Side-chain substitutions in a minibinder against an NAD(P)H-binding protein

An arginine stands among the hydrophobic side chains of a helix in the target, an NAD(P)H-binding protein from Actinomycetes. The starting design, a 67-residue minibinder, forms a salt bridge with it, covers the neighboring nonpolar surface, and pairs its first strand with a target strand. All structures and binding outcomes here are computational estimates, not measurements.

Target sequence: MRVFLAGATGAIGRRLVPLLTANGHEVIGTTRSPDKGESLRRLGAEPVVMDGLDRGAVLQAVTGAEPDIVIQQQTALSGKLNMRRFDQSFAVTNELRIRGTQYLLEAAIAAGASRLLAQSYTGRPMVWF

Starting binder sequence: RTITVIEPNPGPDDPEITEAAIVPLDEDTYRMLFLRGDEIIEFSVPAEELQDLADAGYLDIEDVPYN

Computed backbone of the complex, before any changes:
């Protein structure tokens, strides 16, 4: 299957890419950083630079990928969810989990993907649509 | 279909789980992953058992209305 993995460079994302490719899936992985594309290719993913809070960019990236499945793994900072400056990281991460998931769902529907796989935010309410 | 992993609350002695994922391996198998501290816990789940996990509160499975 073709998998669009939003947030492919985080702790879980770096594990997901080789797992999915070893099982015969094509992975299109996103990052906010243009300079992380080479590391995604080394993991086996086709890199896409995308701001997950830019609705138009998300729609274009997902529809251009023509995925069967969309996976939401975006966080504000790689590996920093429990850092000492967590108040600012929480705000951006909450926006990615709420607005970003909504944009990915809209894009997945527009692209004809069959599934969206997401995560709940522990200790915080998450709105399901 | 939307499948969402509900991150379990840690016990009083366990590190907090901060990220979770569920991904398909094949038609019959999914892989679940949890980031606990700096450790990834992962295991396979048969596709036929997903509803049992949802009933136990570990997943939220939502079908898109067909109308």
């Amino acid at each position: 299957m073709r998998v669009f993995l939003a947030g492919a460079t985080g702790a879980i994302g770096r594990r997901l890419v080789p797992l999915l490719t070893a099982n015969g899936h094509e992975v299109i992985g996103t990052t906010r950083s243009p300079d992380k594309g080479e590391s995604l290719r080394r993991l086996g993913a086709e890199p896409v630079v995308m701001d997950g809070l830019d609705r138009g960019a998300v729609l274009q990236a997902v529809t251009g990928a023509e995925p069967d499945i969309v996976i939401q793994q975006q966080t504000a900072l790689s590996g920093k969810l429990n850092m000492r400056r967590f108040d600012q990281s929480f705000a951006v991460t909450n926006e990615l989990r709420i607005r970003g998931t909504q944009y990915l769902l809209e894009a997945a529907i527009a692209a004809g993907a069959s599934r969206l796989l997401a995560q709940s935010y522990t200790g915080r309410p998450m709105v399901w649509f | 279909r939307t499948i969402t992993v509900i991150e379990p609350n840690p016990g009083p002695d366990d590190p907090e789980i901060t990220e979770a994922a569920i991904v398909p391996l094949d038609e019959d198998t999914y892989r679940m992953l949890f980031l606990r501290g700096d450790e990834i816990i992962e295991f396979s789940v048969p596709a036929e058992e997903l509803q049992d996990l949802a009933d136990a509160g570990y997943l939220d499975i939502e079908d898109v209305p067909y109308n």

Each mutant is made from, and compared with, the running best, initially the starting design. Substitutions are always in the binder.

Mutant 1. Val23Ala shortens a second-strand side chain that rests against target Leu16, Leu20 and Ile71. The mutant is expected to be a weaker binder and is set aside. It cannot be placed reliably on the target, which suggests that the starting design depends on valine's hydrophobic bulk here.

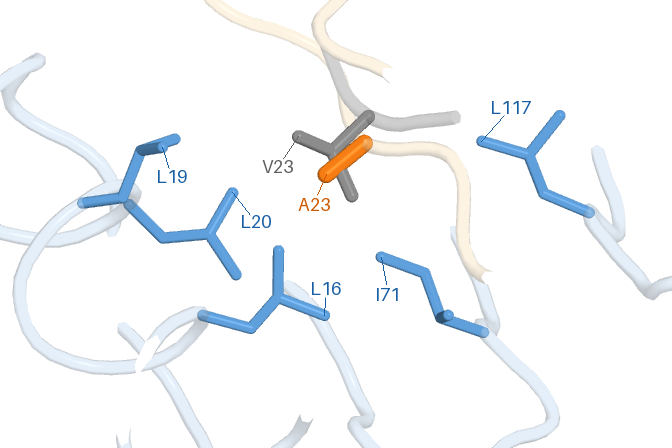
Val23Ala, with the old side chain in gray, the new one in orange, and target Leu16, Leu19, Leu20, Ile71 and Leu117 in blue. Each close-up shows one of several predicted models, with close polar atoms joined by dashes; some don't hold up in repeat predictions, and the text doesn't count them.

Mutant 2. Met32Leu alters a third-strand residue with no persistent target contact. Predicted binding is essentially unchanged, and methionine stays. Leucine is likewise unengaged, and the loss of a hydrogen bond from the binder's Thr18 backbone to target Arg97 appears to cost little.

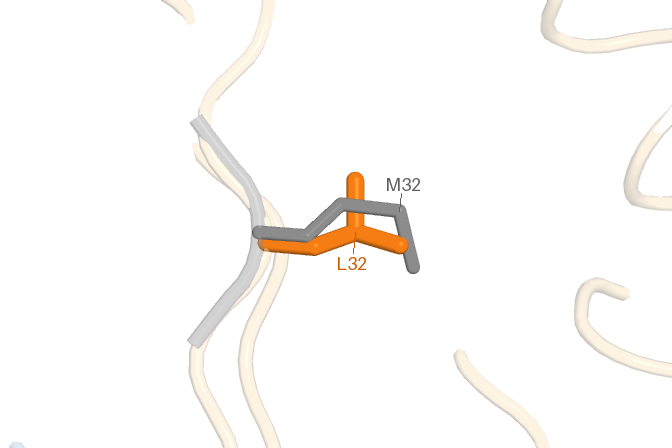
Met32Leu, with no target residue near enough to draw.

Mutant 3. Ala21Val enlarges a second-strand residue lying against target Leu16. The result is a large predicted loss, so alanine is kept. No dependable bound arrangement emerges, possibly because the branched side chain needs more room than the site offers.

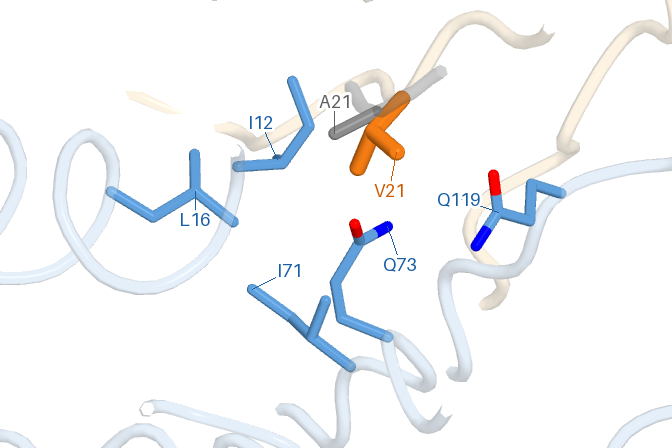
Ala21Val overlaid on the earlier pose, with target Ile12, Leu16, Ile71, Gln73 and Gln119.

Mutant 4. Arg1Ile changes a residue whose backbone hydrogen-bonds to the backbones of target Ser114 and Leu116. The substitution is computed to be neutral and is not adopted. Isoleucine makes the same bonds, as is reasonable for main-chain pairing.

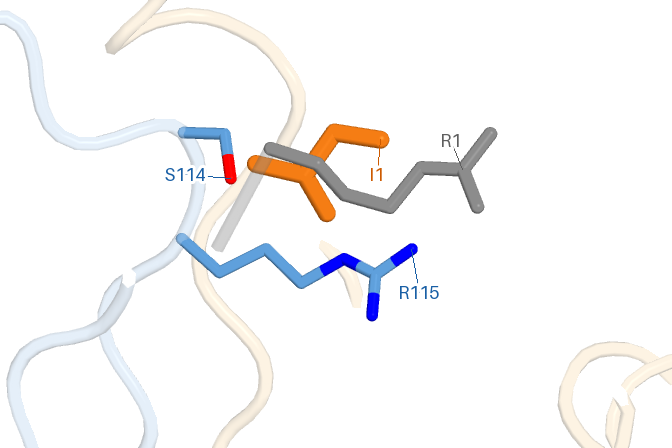
Arg1Ile beside target Ser114 and Arg115.

Mutant 5. Glu19Arg/Ala20Gly/Leu25Glu alters the second strand. Glu19 contacts target Ile12, the Ala20 backbone bonds to target Gln73 and Gln119, and Leu25 meets target Leu19 and Asn23 while its backbone bonds to His25. The combination is strongly disfavored by the calculation and is dropped. Its placement is uncertain. Glycine's flexibility or the altered charges near nonpolar surface could be responsible, but their effects cannot be separated.

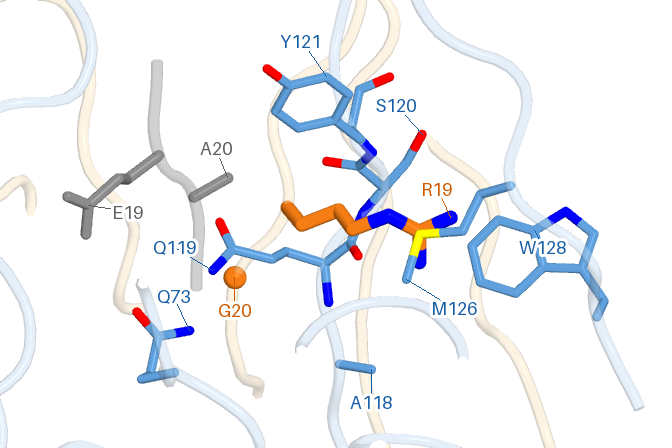
Glu19Arg/Ala20Gly overlaid on the earlier pose, with target residues including Gln73, Gln119 and Ser120.

Mutant 6. Pro24Ala/Leu25Tyr/Glu42Met replaces the proline against target Met1 and Ile69, the leucine against target Leu19 and Asn23, and the glutamate paired with target Arg15. This mutant is expected to be a much weaker binder and is discarded. No reliable complex is obtained. Methionine cannot form the salt bridge, although reshaping the segment that bonds to target His25 may matter as much.

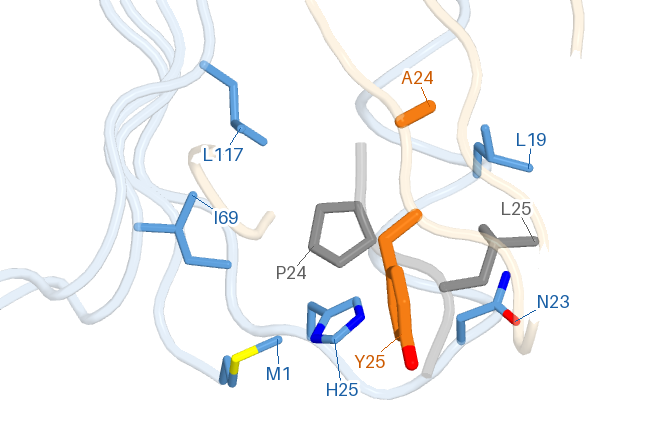
Pro24Ala/Leu25Tyr overlaid on the earlier pose, with target residues including Met1, Leu19, Asn23, His25 and Ile69.

Mutant 7. Glu16Gly removes a loop side chain that has no lasting target partner. Computed binding is about the same, and glutamate remains. Glycine also finds no partner, but the binder shifts: Ala20 and Ile22 reach target Pro125, Ile22 also meets Val127, and binder Arg1 and Thr2 release the target strand. These changes may offset one another.

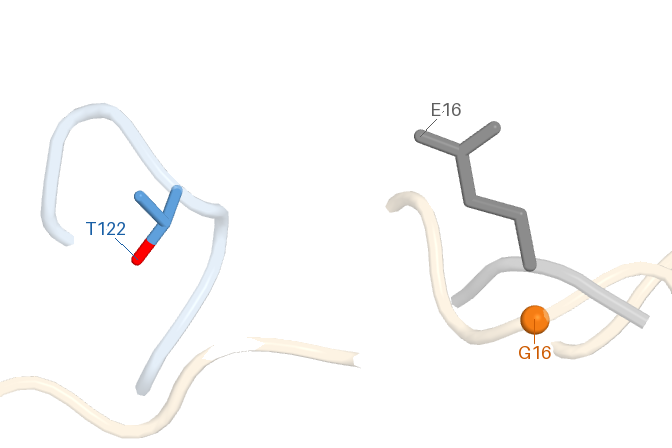
Glu16Gly near target Thr122.

Mutant 8. Leu35Val/Asp60Asn/Glu62Trp trims a third-strand leucine lying on target Ala11 and Ile12 and replaces two fifth-strand acids that graze target Trp128, with Glu62 also brushing Phe129. The set is computed to be favorable and becomes the running best. Val35 retains only Ile12, and neither Asn60 nor Trp62 makes a consistent contact. The binder shifts, giving up strand contacts at Arg1 and Thr2 while Ile3 settles against target Leu105, Ala108 and Ile109. That hydrophobic packing may explain the gain, but no single substitution can be credited.

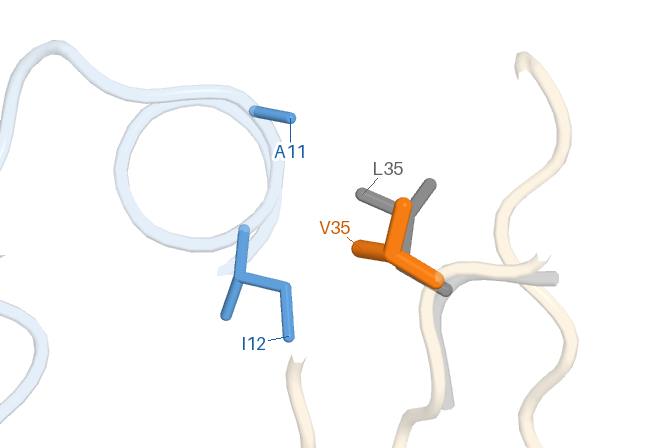
Leu35Val with target Ala11 and Ile12.

Mutant 9. Pro8Ala replaces a first-strand proline in glancing contact with target Ala118 and Ser120. It brings a predicted gain and is carried forward. Ala8 forms backbone hydrogen bonds with both residues, and binder Trp62 now meets target Val127. Alanine has the amide hydrogen that proline lacks, which probably allows fuller strand pairing.

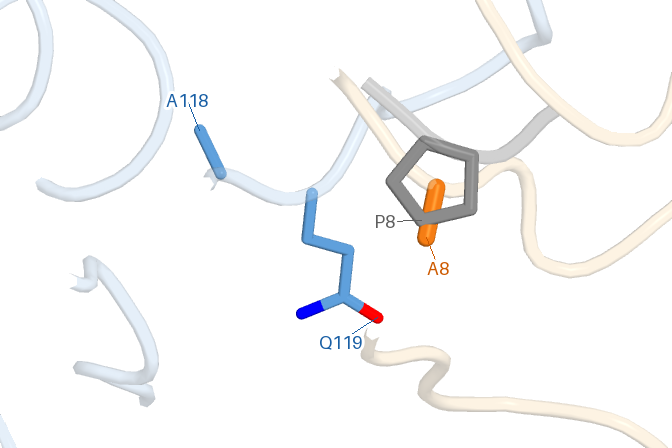
Pro8Ala with target Ala118 and Gln119.

Mutant 10. Val35Leu restores the original residue where valine contacts only target Ile12. The reversion is favored by the calculation and gives the new running best. Leucine reaches target Ala11 again, so its length probably covers the helix better. By inference, mutant 8 may have improved despite its valine.

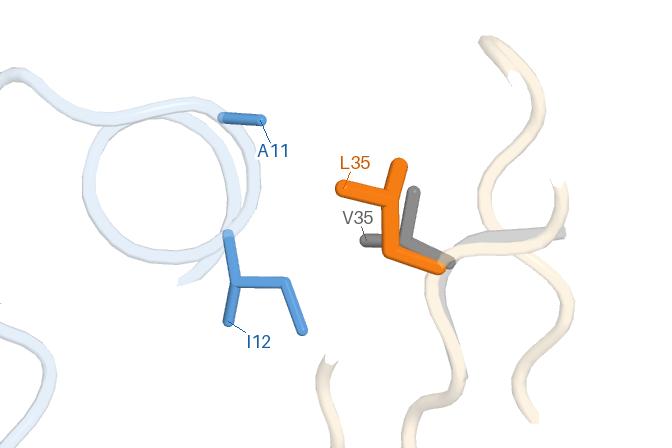
Val35Leu with target Ala11 and Ile12.

Mutant 11. Ala21Gly deletes a methyl group that now sits lightly against target Ile12, Leu16 and Gln73. The change is computed to be unfavorable, and alanine stays. Glycine no longer reaches Leu16, and binder Leu25 and Arg31 lose their packing with target Leu19. Together with Ala21Val, this suggests a space suited to a methyl group, though glycine may also loosen the strand.

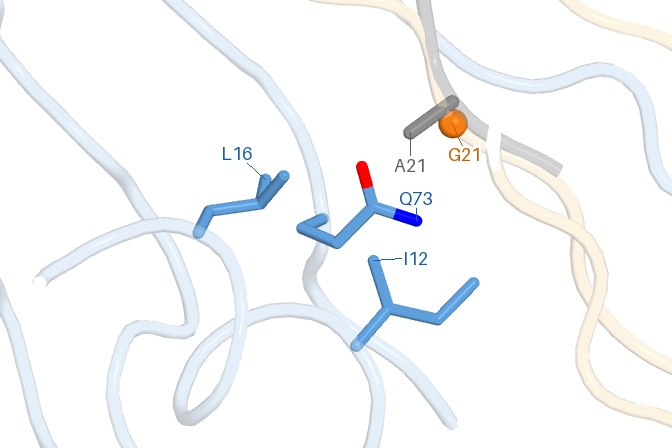
Ala21Gly with target Ile12, Leu16 and Gln73.

Mutant 12. Ile40Asp puts an acid in place of a fourth-strand isoleucine lying along target Arg15. A large predicted loss follows, and the mutant is rejected. Asp40 keeps the contact and forms a salt bridge with Arg15, but binder Glu42 loses its own bridge and binder Leu33 leaves target Leu16. Despite added contacts elsewhere, the likely net effect is to trade one ion pair for another while sacrificing hydrophobic cover.

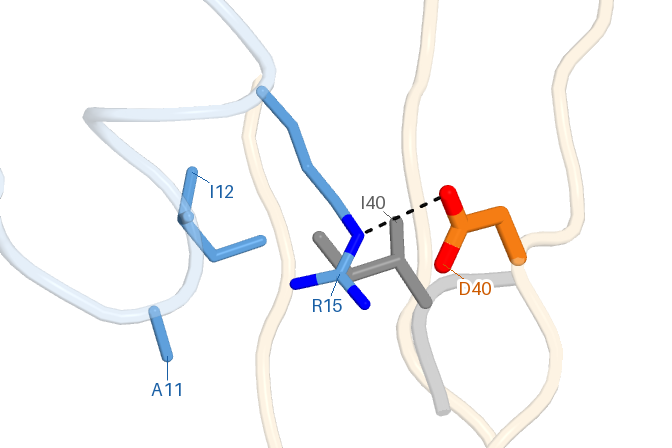
Ile40Asp with target Ala11, Ile12 and Arg15.

Mutant 13. Trp62Arg replaces an aromatic ring now resting on target Pro125 and Val127. The calculation finds little difference, so tryptophan is retained. Arginine makes no stable contact, and binder Glu7 loses its packing with target Pro125 and its hydrogen bonds to the Met126 and Val127 backbones. The contacts do not explain why these losses are tolerated.

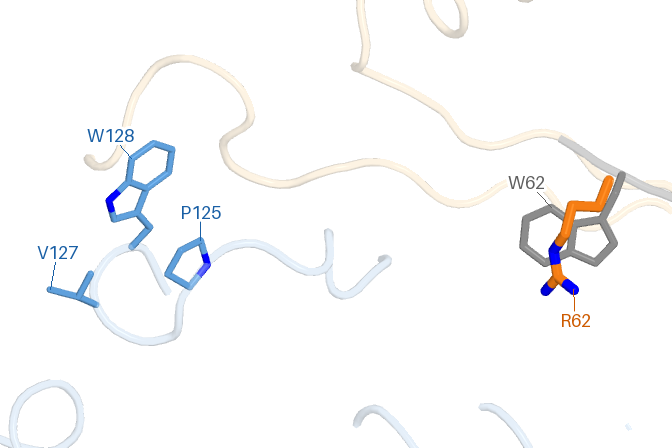
Trp62Arg with target Pro125, Val127 and Trp128.

Mutant 14. Arg1Gly/Arg31Val/Glu49Arg changes two currently unengaged residues along with third-strand Arg31, which touches target Leu19 and lies near the like charge of target Arg15. Predicted binding holds level, and none is adopted. Val31 keeps the Leu19 contact without the repulsion, while Gly1 and Arg49 remain unengaged. Binder Pro24 gains target Arg115 but loses its bond to His25, perhaps canceling any benefit.

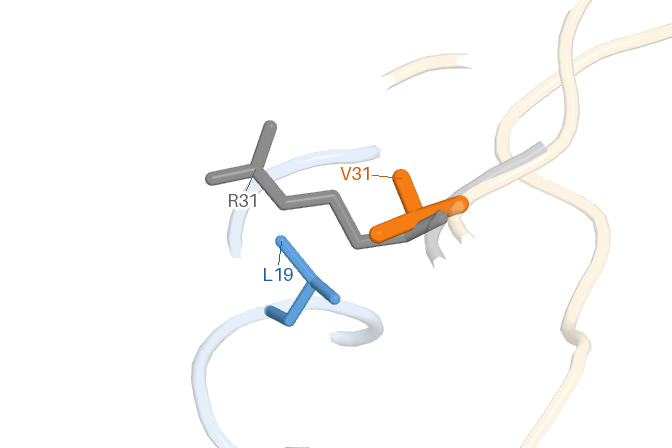
Arg31Val with target Leu19.

Mutant 15. Glu49Arg alone reverses a charge on the binder's helix, where glutamate has no regular target contact. It is computed to be neutral and is not kept. Arginine also stays off the interface, which probably accounts for the result.

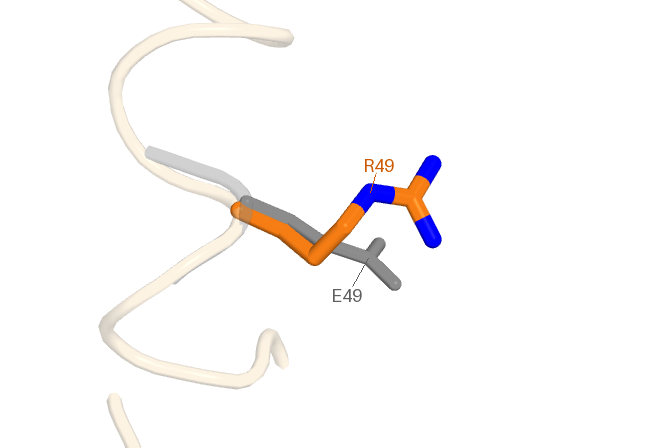
Glu49Arg, with no target residue within drawing range.

Mutant 16. Glu16Gln neutralizes the loop glutamate, which still lacks a steady partner. Expected binding is much the same, and the running best stands. Glutamine gains no contact, and the similar outcome with glycine suggests a permissive position.

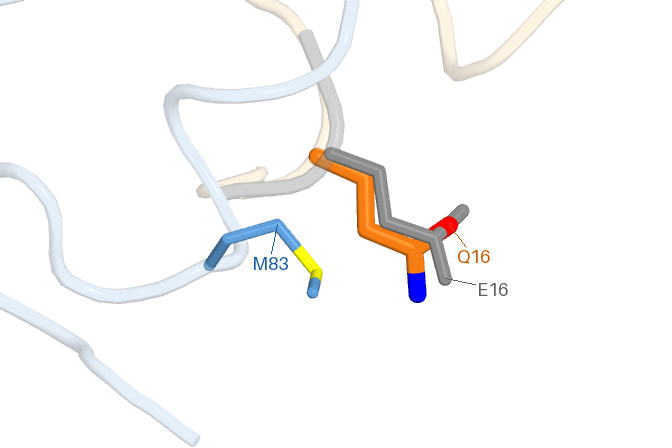
Glu16Gln near target Met83.

Mutant 17. Val23Ala, now in the running best, again shortens the valine against target Leu16, Leu20 and Ile71. There is no clear predicted gain or loss, and valine stays. Alanine only skims these residues, while binder Ile22 gains target Leu117 and binder Pro24 gains target Leu20. These neighbors, or the rearranged first strand, may cushion a substitution that the starting design tolerates poorly.

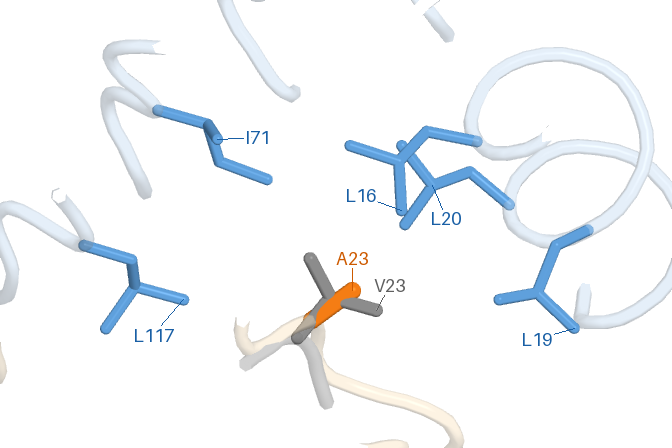
Val23Ala with target Leu16, Leu19, Leu20, Ile71 and Leu117.

The overall best is mutant 10, which differs from the start by Pro8Ala/Asp60Asn/Glu62Trp and is expected to be a much stronger binder.

Final binder sequence: RTITVIEANPGPDDPEITEAAIVPLDEDTYRMLFLRGDEIIEFSVPAEELQDLADAGYLNIWDVPYN

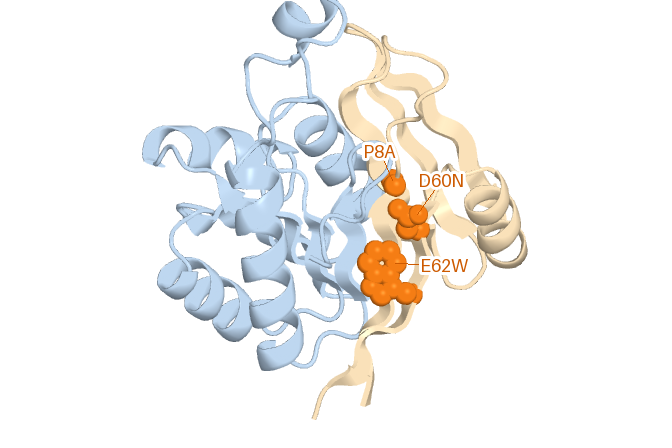
The final complex, with the target in pale blue, the binder in pale orange, and the Pro8Ala/Asp60Asn/Glu62Trp side chains as orange spheres.

The predictions favor a binder that combines strand pairing with close hydrophobic packing. Binder Thr4, Ile6 and Ala8 pair with the target backbone from Ser114 to Ser120, and position 8 appears to need a free amide hydrogen. Beside them, Ile3 supplies a nonpolar side chain for target Leu105, Ala108 and Ile109.

Against the target helix bearing Arg15, the calculation prefers alanine at binder position 21, leucine at 35 and isoleucine at 40, with Glu42 providing the salt bridge. Valine is the safer choice at 23, although its value depends on context. Positions 1, 16, 32, 49 and 62 tolerate the neutral substitutions described above. The choices to avoid are proline at 8, valine or glycine at 21, aspartate at 40, and the combined changes tried around positions 19 to 25, whose individual costs remain unknown.